Biochemist: What is the target?

Structural biologist: A putative beta-lactamase-inhibitor-like, PepSY-like domain protein from Bacteroidota. The site spans several strands and adjoining loops, with many acidic side chains.

Biochemist: The target sequence is MKKIMLVLACVMMTIGIQAKDVVTKVTVEELPEKAQKFIKEHFQAVQVKSVMQETDEDGVIEYTVRLKDKTEIEFDMVGAWNSVLVKKSAMPRFIVPVKVQNAIDKEFANKIIKKVENDGYSFDFDFSDGTEAEINAQGDVTELEIK

The starting design, a 94-residue minibinder, is EDLRIYDDDDDDGDPEERRRRVVRLRRRAVAKRARIQREFLRTGDLRANERRLLFRVRQARRDGFSREFIAFLRRQVREFVAFALRQARRRQRQ

What kind of evidence do we have?

Structural biologist: All structures and binding outcomes here are computed, not measured. Each candidate is compared with the parent sequence, the best design so far. Substitutions are always in the binder.

Biochemist: The starting design has no reliable pose, so loop residue Asp9 and helix 2's Arg52 have no assignable partners. Is D9E with R52Q an upgrade?

Structural biologist: No, it's a predicted downgrade. The pose remains uncertain, so contacts can't explain why.

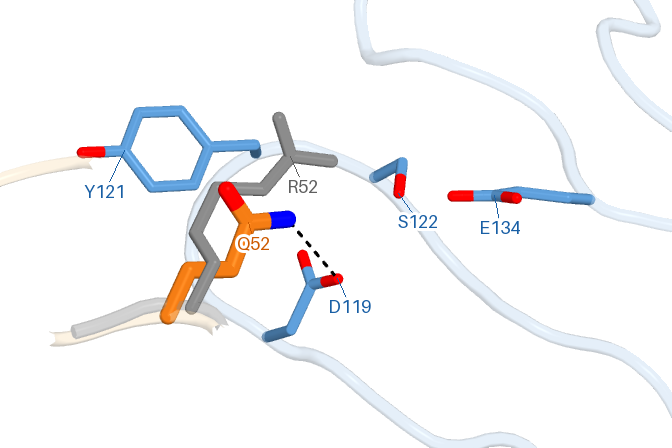
R52Q near target Asp119, Tyr121, Ser122 and Glu134, with the old side chain gray, the new one orange and target residues blue. The close-ups each come from a single predicted structure, whose polar contacts are dashed; the discussion ignores those that don't recur across predictions.

Biochemist: Would A48L with R61Q, both in helix 2 and likewise without known partners, help or hurt?

Structural biologist: Hurt, the prediction says, again without a trustworthy pose to interpret.

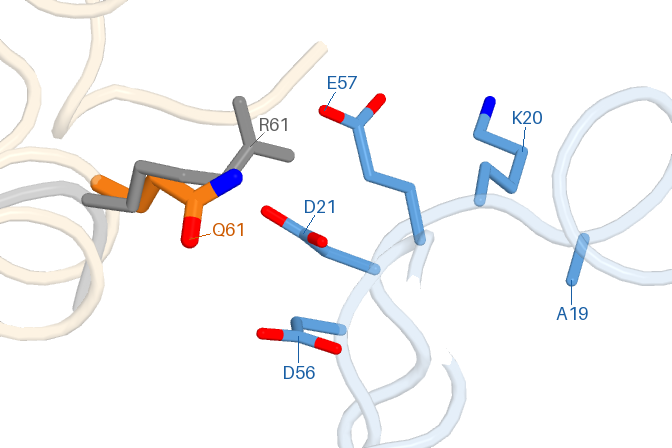
R61Q with target Asp21, Asp56 and Glu57.

Biochemist: Quick check on D8E in a loop plus R21H in helix 1, their contacts also unknown: gain, loss or wash?

Structural biologist: A computed loss. The binder's placement is still unresolved, and the starting design stays.

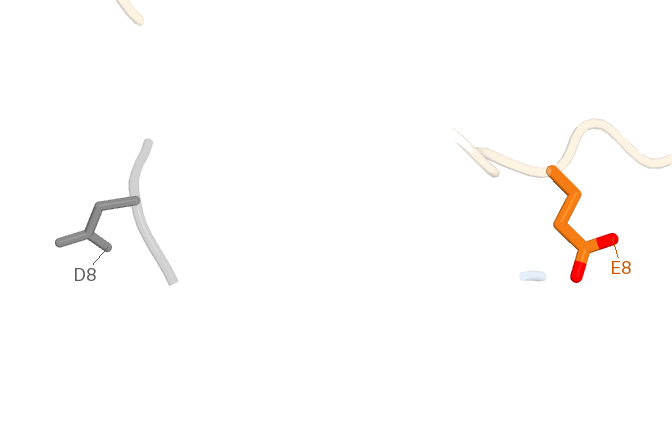
D8E, with no target residue close enough to draw.

Biochemist: Asn49 in helix 2 has no defined partner either. Is N49Q an upgrade?

Structural biologist: Yes, a large predicted upgrade, and the new parent sequence. A credible pose appears, with Gln49 packing against and hydrogen-bonding to target Tyr121. The extra methylene probably lets the amide reach that residue.

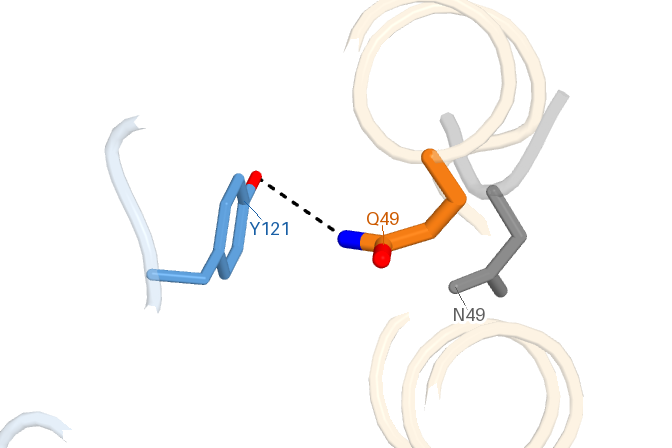
N49Q with target Tyr121.

Biochemist: In helix 2, Arg51 has no steady contact and Gln59 hydrogen-bonds to target Glu74. Would R51W with Q59R help or hurt?

Structural biologist: Help, in the model, so both join Gln49 in the parent sequence. The pose shifts, and Trp51 grazes target Val60. Arg59 forms salt bridges with target Glu62 and Glu74 and packs against Glu117. A cation plausibly suits that acidic cluster, though the credit belongs to the pair.

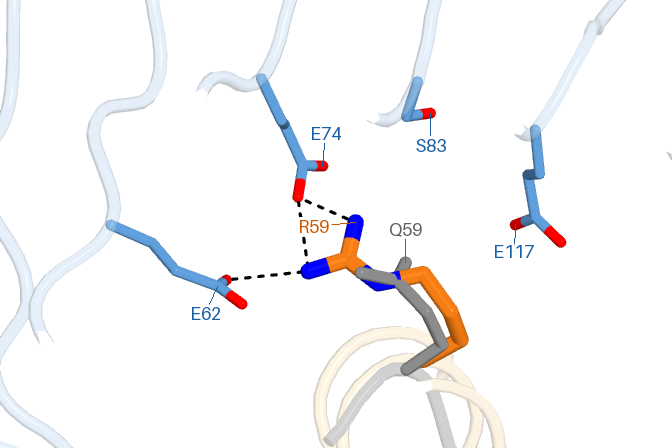
Q59R with target Glu62, Glu74 and Glu117.

Biochemist: Arg28 in helix 1 bridges to target Glu132 and Glu145 and packs against Glu132 and Glu143. Asp63 in helix 2 pairs with target Lys115, near Glu117's like charge. R28E with D63E: gain, loss or wash?

Structural biologist: A large predicted loss. Glu63 keeps the same partners, but Glu28 loses its bridges and lies against target Glu143. The pose shifts, trading contacts elsewhere. Charge reversal at 28 is the likelier cause, though it isn't isolated.

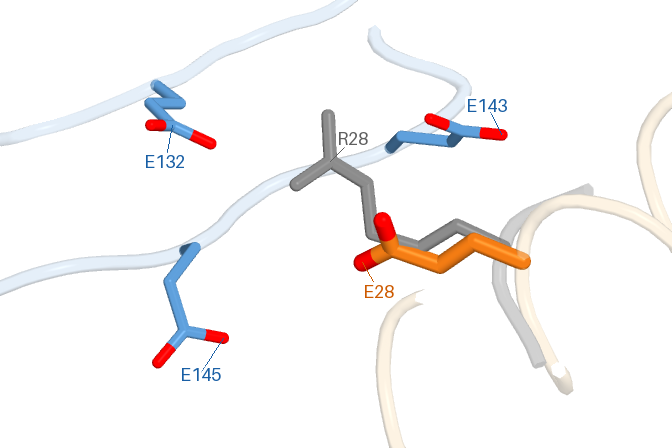
R28E with target Glu132, Glu143 and Glu145.

Biochemist: Arg74 in helix 3 forms a salt bridge with target Glu57. Is R74H an upgrade?

Structural biologist: No, a modelled downgrade. His74 only brushes target Asp58, and other contacts go, including binder Arg61's bridge to target Asp21. Histidine, shorter and mostly neutral, probably can't hold this acidic loop.

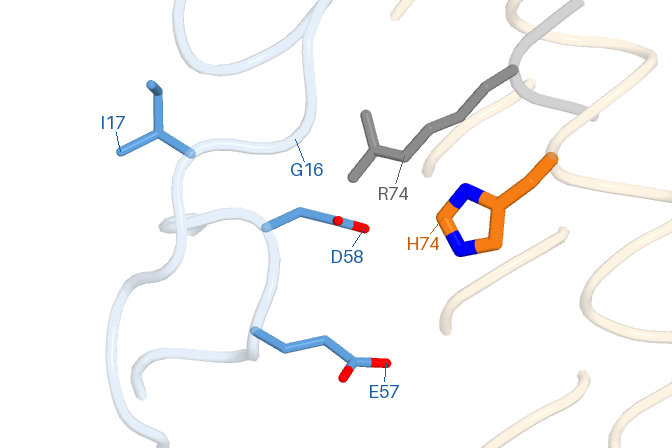
R74H with target Glu57 and Asp58.

Biochemist: Arg21 bridges to target Glu132, and helix 2's Arg56 to target Glu117 and Asp124. Would R21K with R56S help or hurt?

Structural biologist: It's expected to hurt badly. Neither replacement holds a steady contact, and binder Arg28 and Lys32 each lose a bridge. Serine lacks reach and charge, while lysine keeps the charge without keeping the partner. Either could contribute.

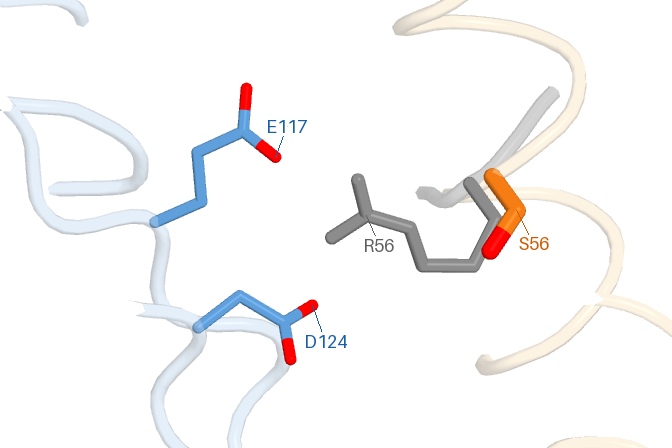
R56S with target Glu117 and Asp124.

Biochemist: Glu1, at the binder's N-terminus, has no steady target contact. E1R: gain, loss or wash?

Structural biologist: A predicted wash, so the parent sequence stays. Arg1 finds no partner either, suggesting that positive charge needs the right placement to count.

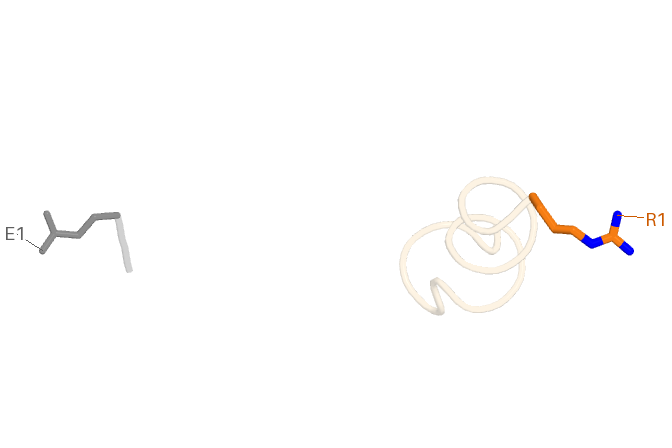
E1R, with no target residue within drawing range.

Biochemist: Is R21A with Q49M an upgrade? Arg21 has its bridge to target Glu132, and Gln49 its packing and hydrogen bond with target Tyr121.

Structural biologist: No, it's a steep computed downgrade, with a shifted pose. Ala21 makes no steady contact, and Met49 still packs against the tyrosine but lacks the hydrogen bond. Both lost polar interactions may matter, and we can't separate them.

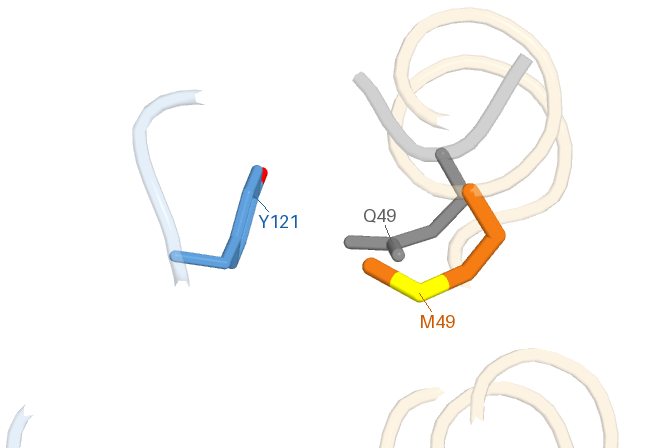
Q49M with target Tyr121.

Biochemist: Arg62 in helix 2 packs against and bridges to target Glu74 and hydrogen-bonds to Thr64, but sits near the target's positive Arg66. Would R62E help or hurt?

Structural biologist: Hurt severely, by prediction, and no dependable pose remains. A carboxylate facing target Glu74 presumably costs more than relieving the repulsion from Arg66 could return.

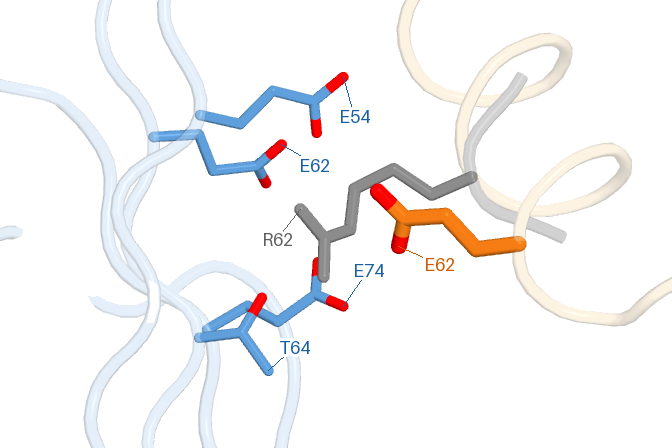
R62E with target Glu62, Thr64 and Glu74.

Biochemist: Phe55 in helix 2 rests on target Asn82, Glu117, Asn118 and Asp119, and Arg62 has those same partners. F55N with R62Q: gain, loss or wash?

Structural biologist: A heavy modelled loss, again without a reliable pose. Asparagine lacks the ring's broad packing surface, and glutamine can't form a salt bridge. That fits a need for positive charge at 62, but the Phe55 change confounds it.

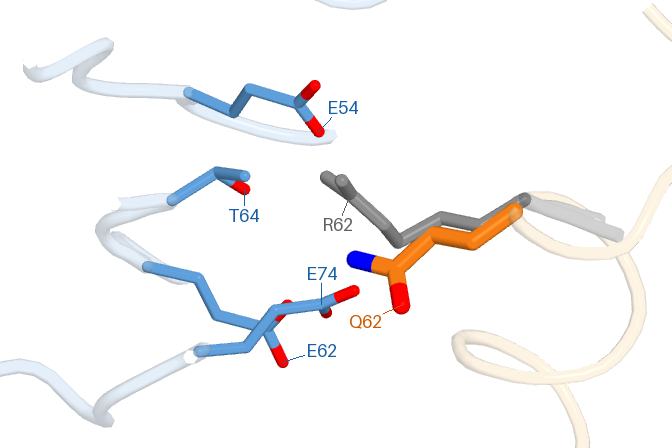
R62Q with target Glu62, Thr64 and Glu74.

Biochemist: Arg28 engages target Glu132, Glu143 and Glu145, while Arg61 bridges to target Asp21 and Glu57. Is R28H with R61Y an upgrade?

Structural biologist: No, a major predicted downgrade, and the pose becomes uncertain. Neither ring is reliably positive, so the pair probably gives up anchors on two separate acidic patches.

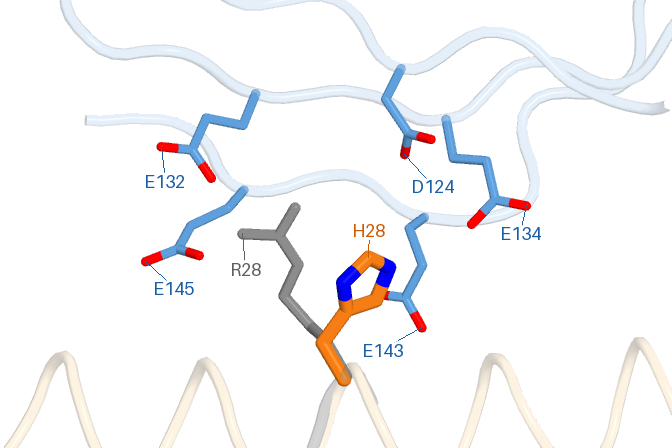
R28H with target Glu132, Glu143 and Glu145.

Biochemist: Trp51 makes only glancing contact with target Val60. Would W51I help or hurt?

Structural biologist: Hurt considerably, the model says. Ile51 has no steady contact and the pose shifts. Despite some new packing, binder Arg28 loses its bridge to target Glu145, and binder Ala48 leaves target Tyr121. Tryptophan's small direct contact doesn't explain so large an effect.

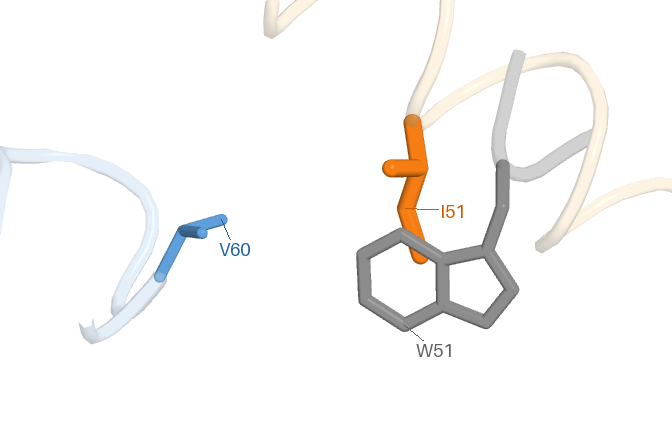
W51I with target Val60.

Biochemist: Arg4, in the binder's opening loop, has no lasting target contact. R4P: gain, loss or wash?

Structural biologist: A computed wash, and it isn't kept. The pose shifts, but Pro4 also stays clear of the target, which may be why it's tolerated.

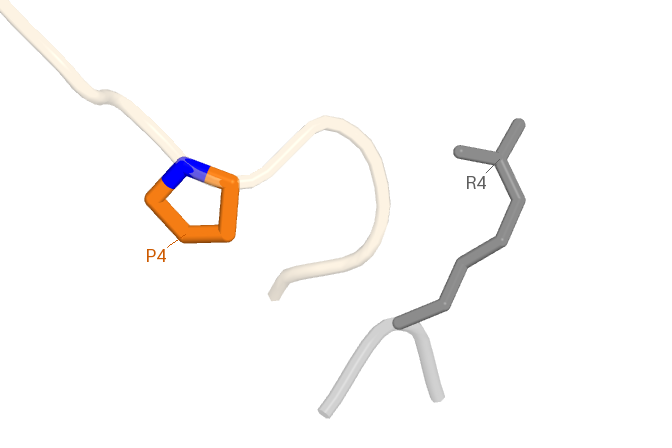
R4P, with no target residue near enough to show.

Biochemist: Back to Trp51 and its light touch on target Val60. Is W51V an upgrade?

Structural biologist: No, a large predicted downgrade. Val51 still grazes Val60, yet the pose moves, and binder Arg35, Ala48 and Arg52 lose contacts. Perhaps tryptophan's bulk supports the binder's shape or orientation. Isoleucine and valine are also beta-branched, which helices tend to disfavor.

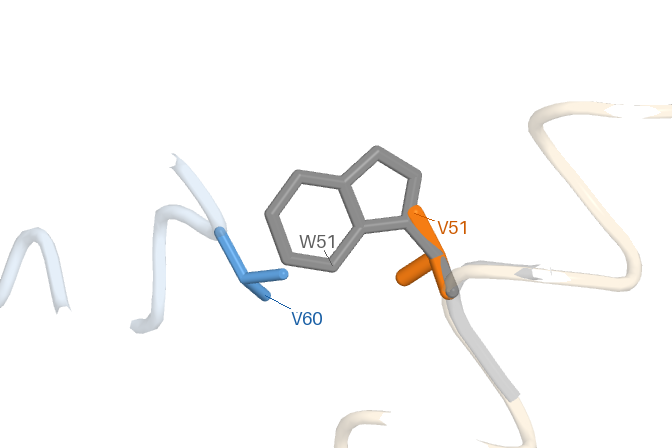
W51V with target Val60.

Biochemist: Arg58 in helix 2 packs against target Val60 and bridges to target Glu62. Would R58H help or hurt?

Structural biologist: Hurt substantially, as modelled. His58 hydrogen-bonds to target Asp56 and Glu62 and packs against the latter, but the salt bridge is gone. The pose shifts, and binder Phe55 and Arg62 lose some packing. Hydrogen bonds apparently can't replace arginine's charge and reach here.

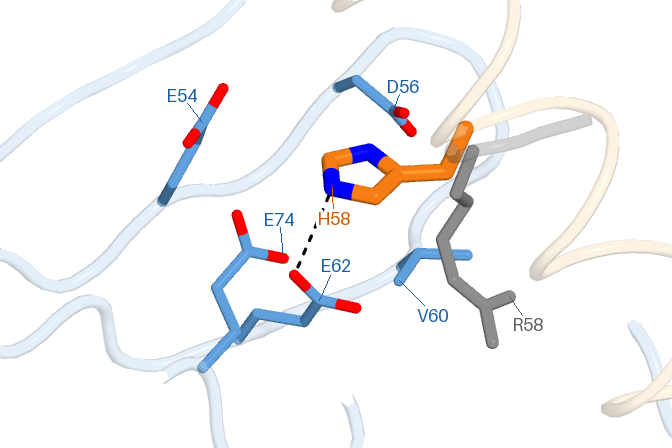
R58H with target Asp56, Val60 and Glu62.

Biochemist: Which design comes out best overall?

Structural biologist: The one carrying N49Q, R51W and Q59R, with a confidently modelled interface and far better predicted binding than the start.

Its sequence is EDLRIYDDDDDDGDPEERRRRVVRLRRRAVAKRARIQREFLRTGDLRAQEWRLLFRVRRARRDGFSREFIAFLRRQVREFVAFALRQARRRQRQ

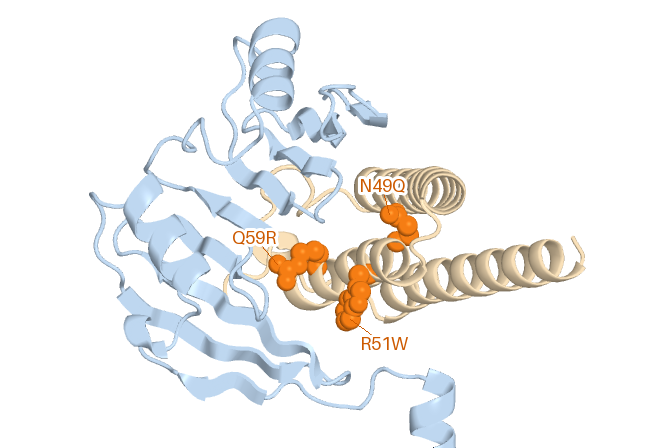
The final complex, with the target pale blue, the binder pale orange and side chains that differ from the start as orange spheres.

Biochemist: So what does this target want from a binder?

Structural biologist: The predictions favor long, positive side chains placed against its carboxylates. Single substitutions support Arg58 facing target Glu62, Arg62 facing target Glu74, and Arg74 facing target Glu57. Arginines at binder positions 21, 28, 56, 59 and 61 also form salt bridges, though their evidence comes from paired changes. Binder Arg24, Lys32, Arg35 and Arg52 extend that network.

Beyond charge, the predictions favor glutamine at 49 for target Tyr121 and tryptophan at 51, while Phe55 supplies broad packing whose value isn't isolated. They argue against acidic or neutral replacements for the bridging arginines, histidine included, and against isoleucine or valine at 51. The changes at positions 1 and 4, away from the interface, make little predicted difference.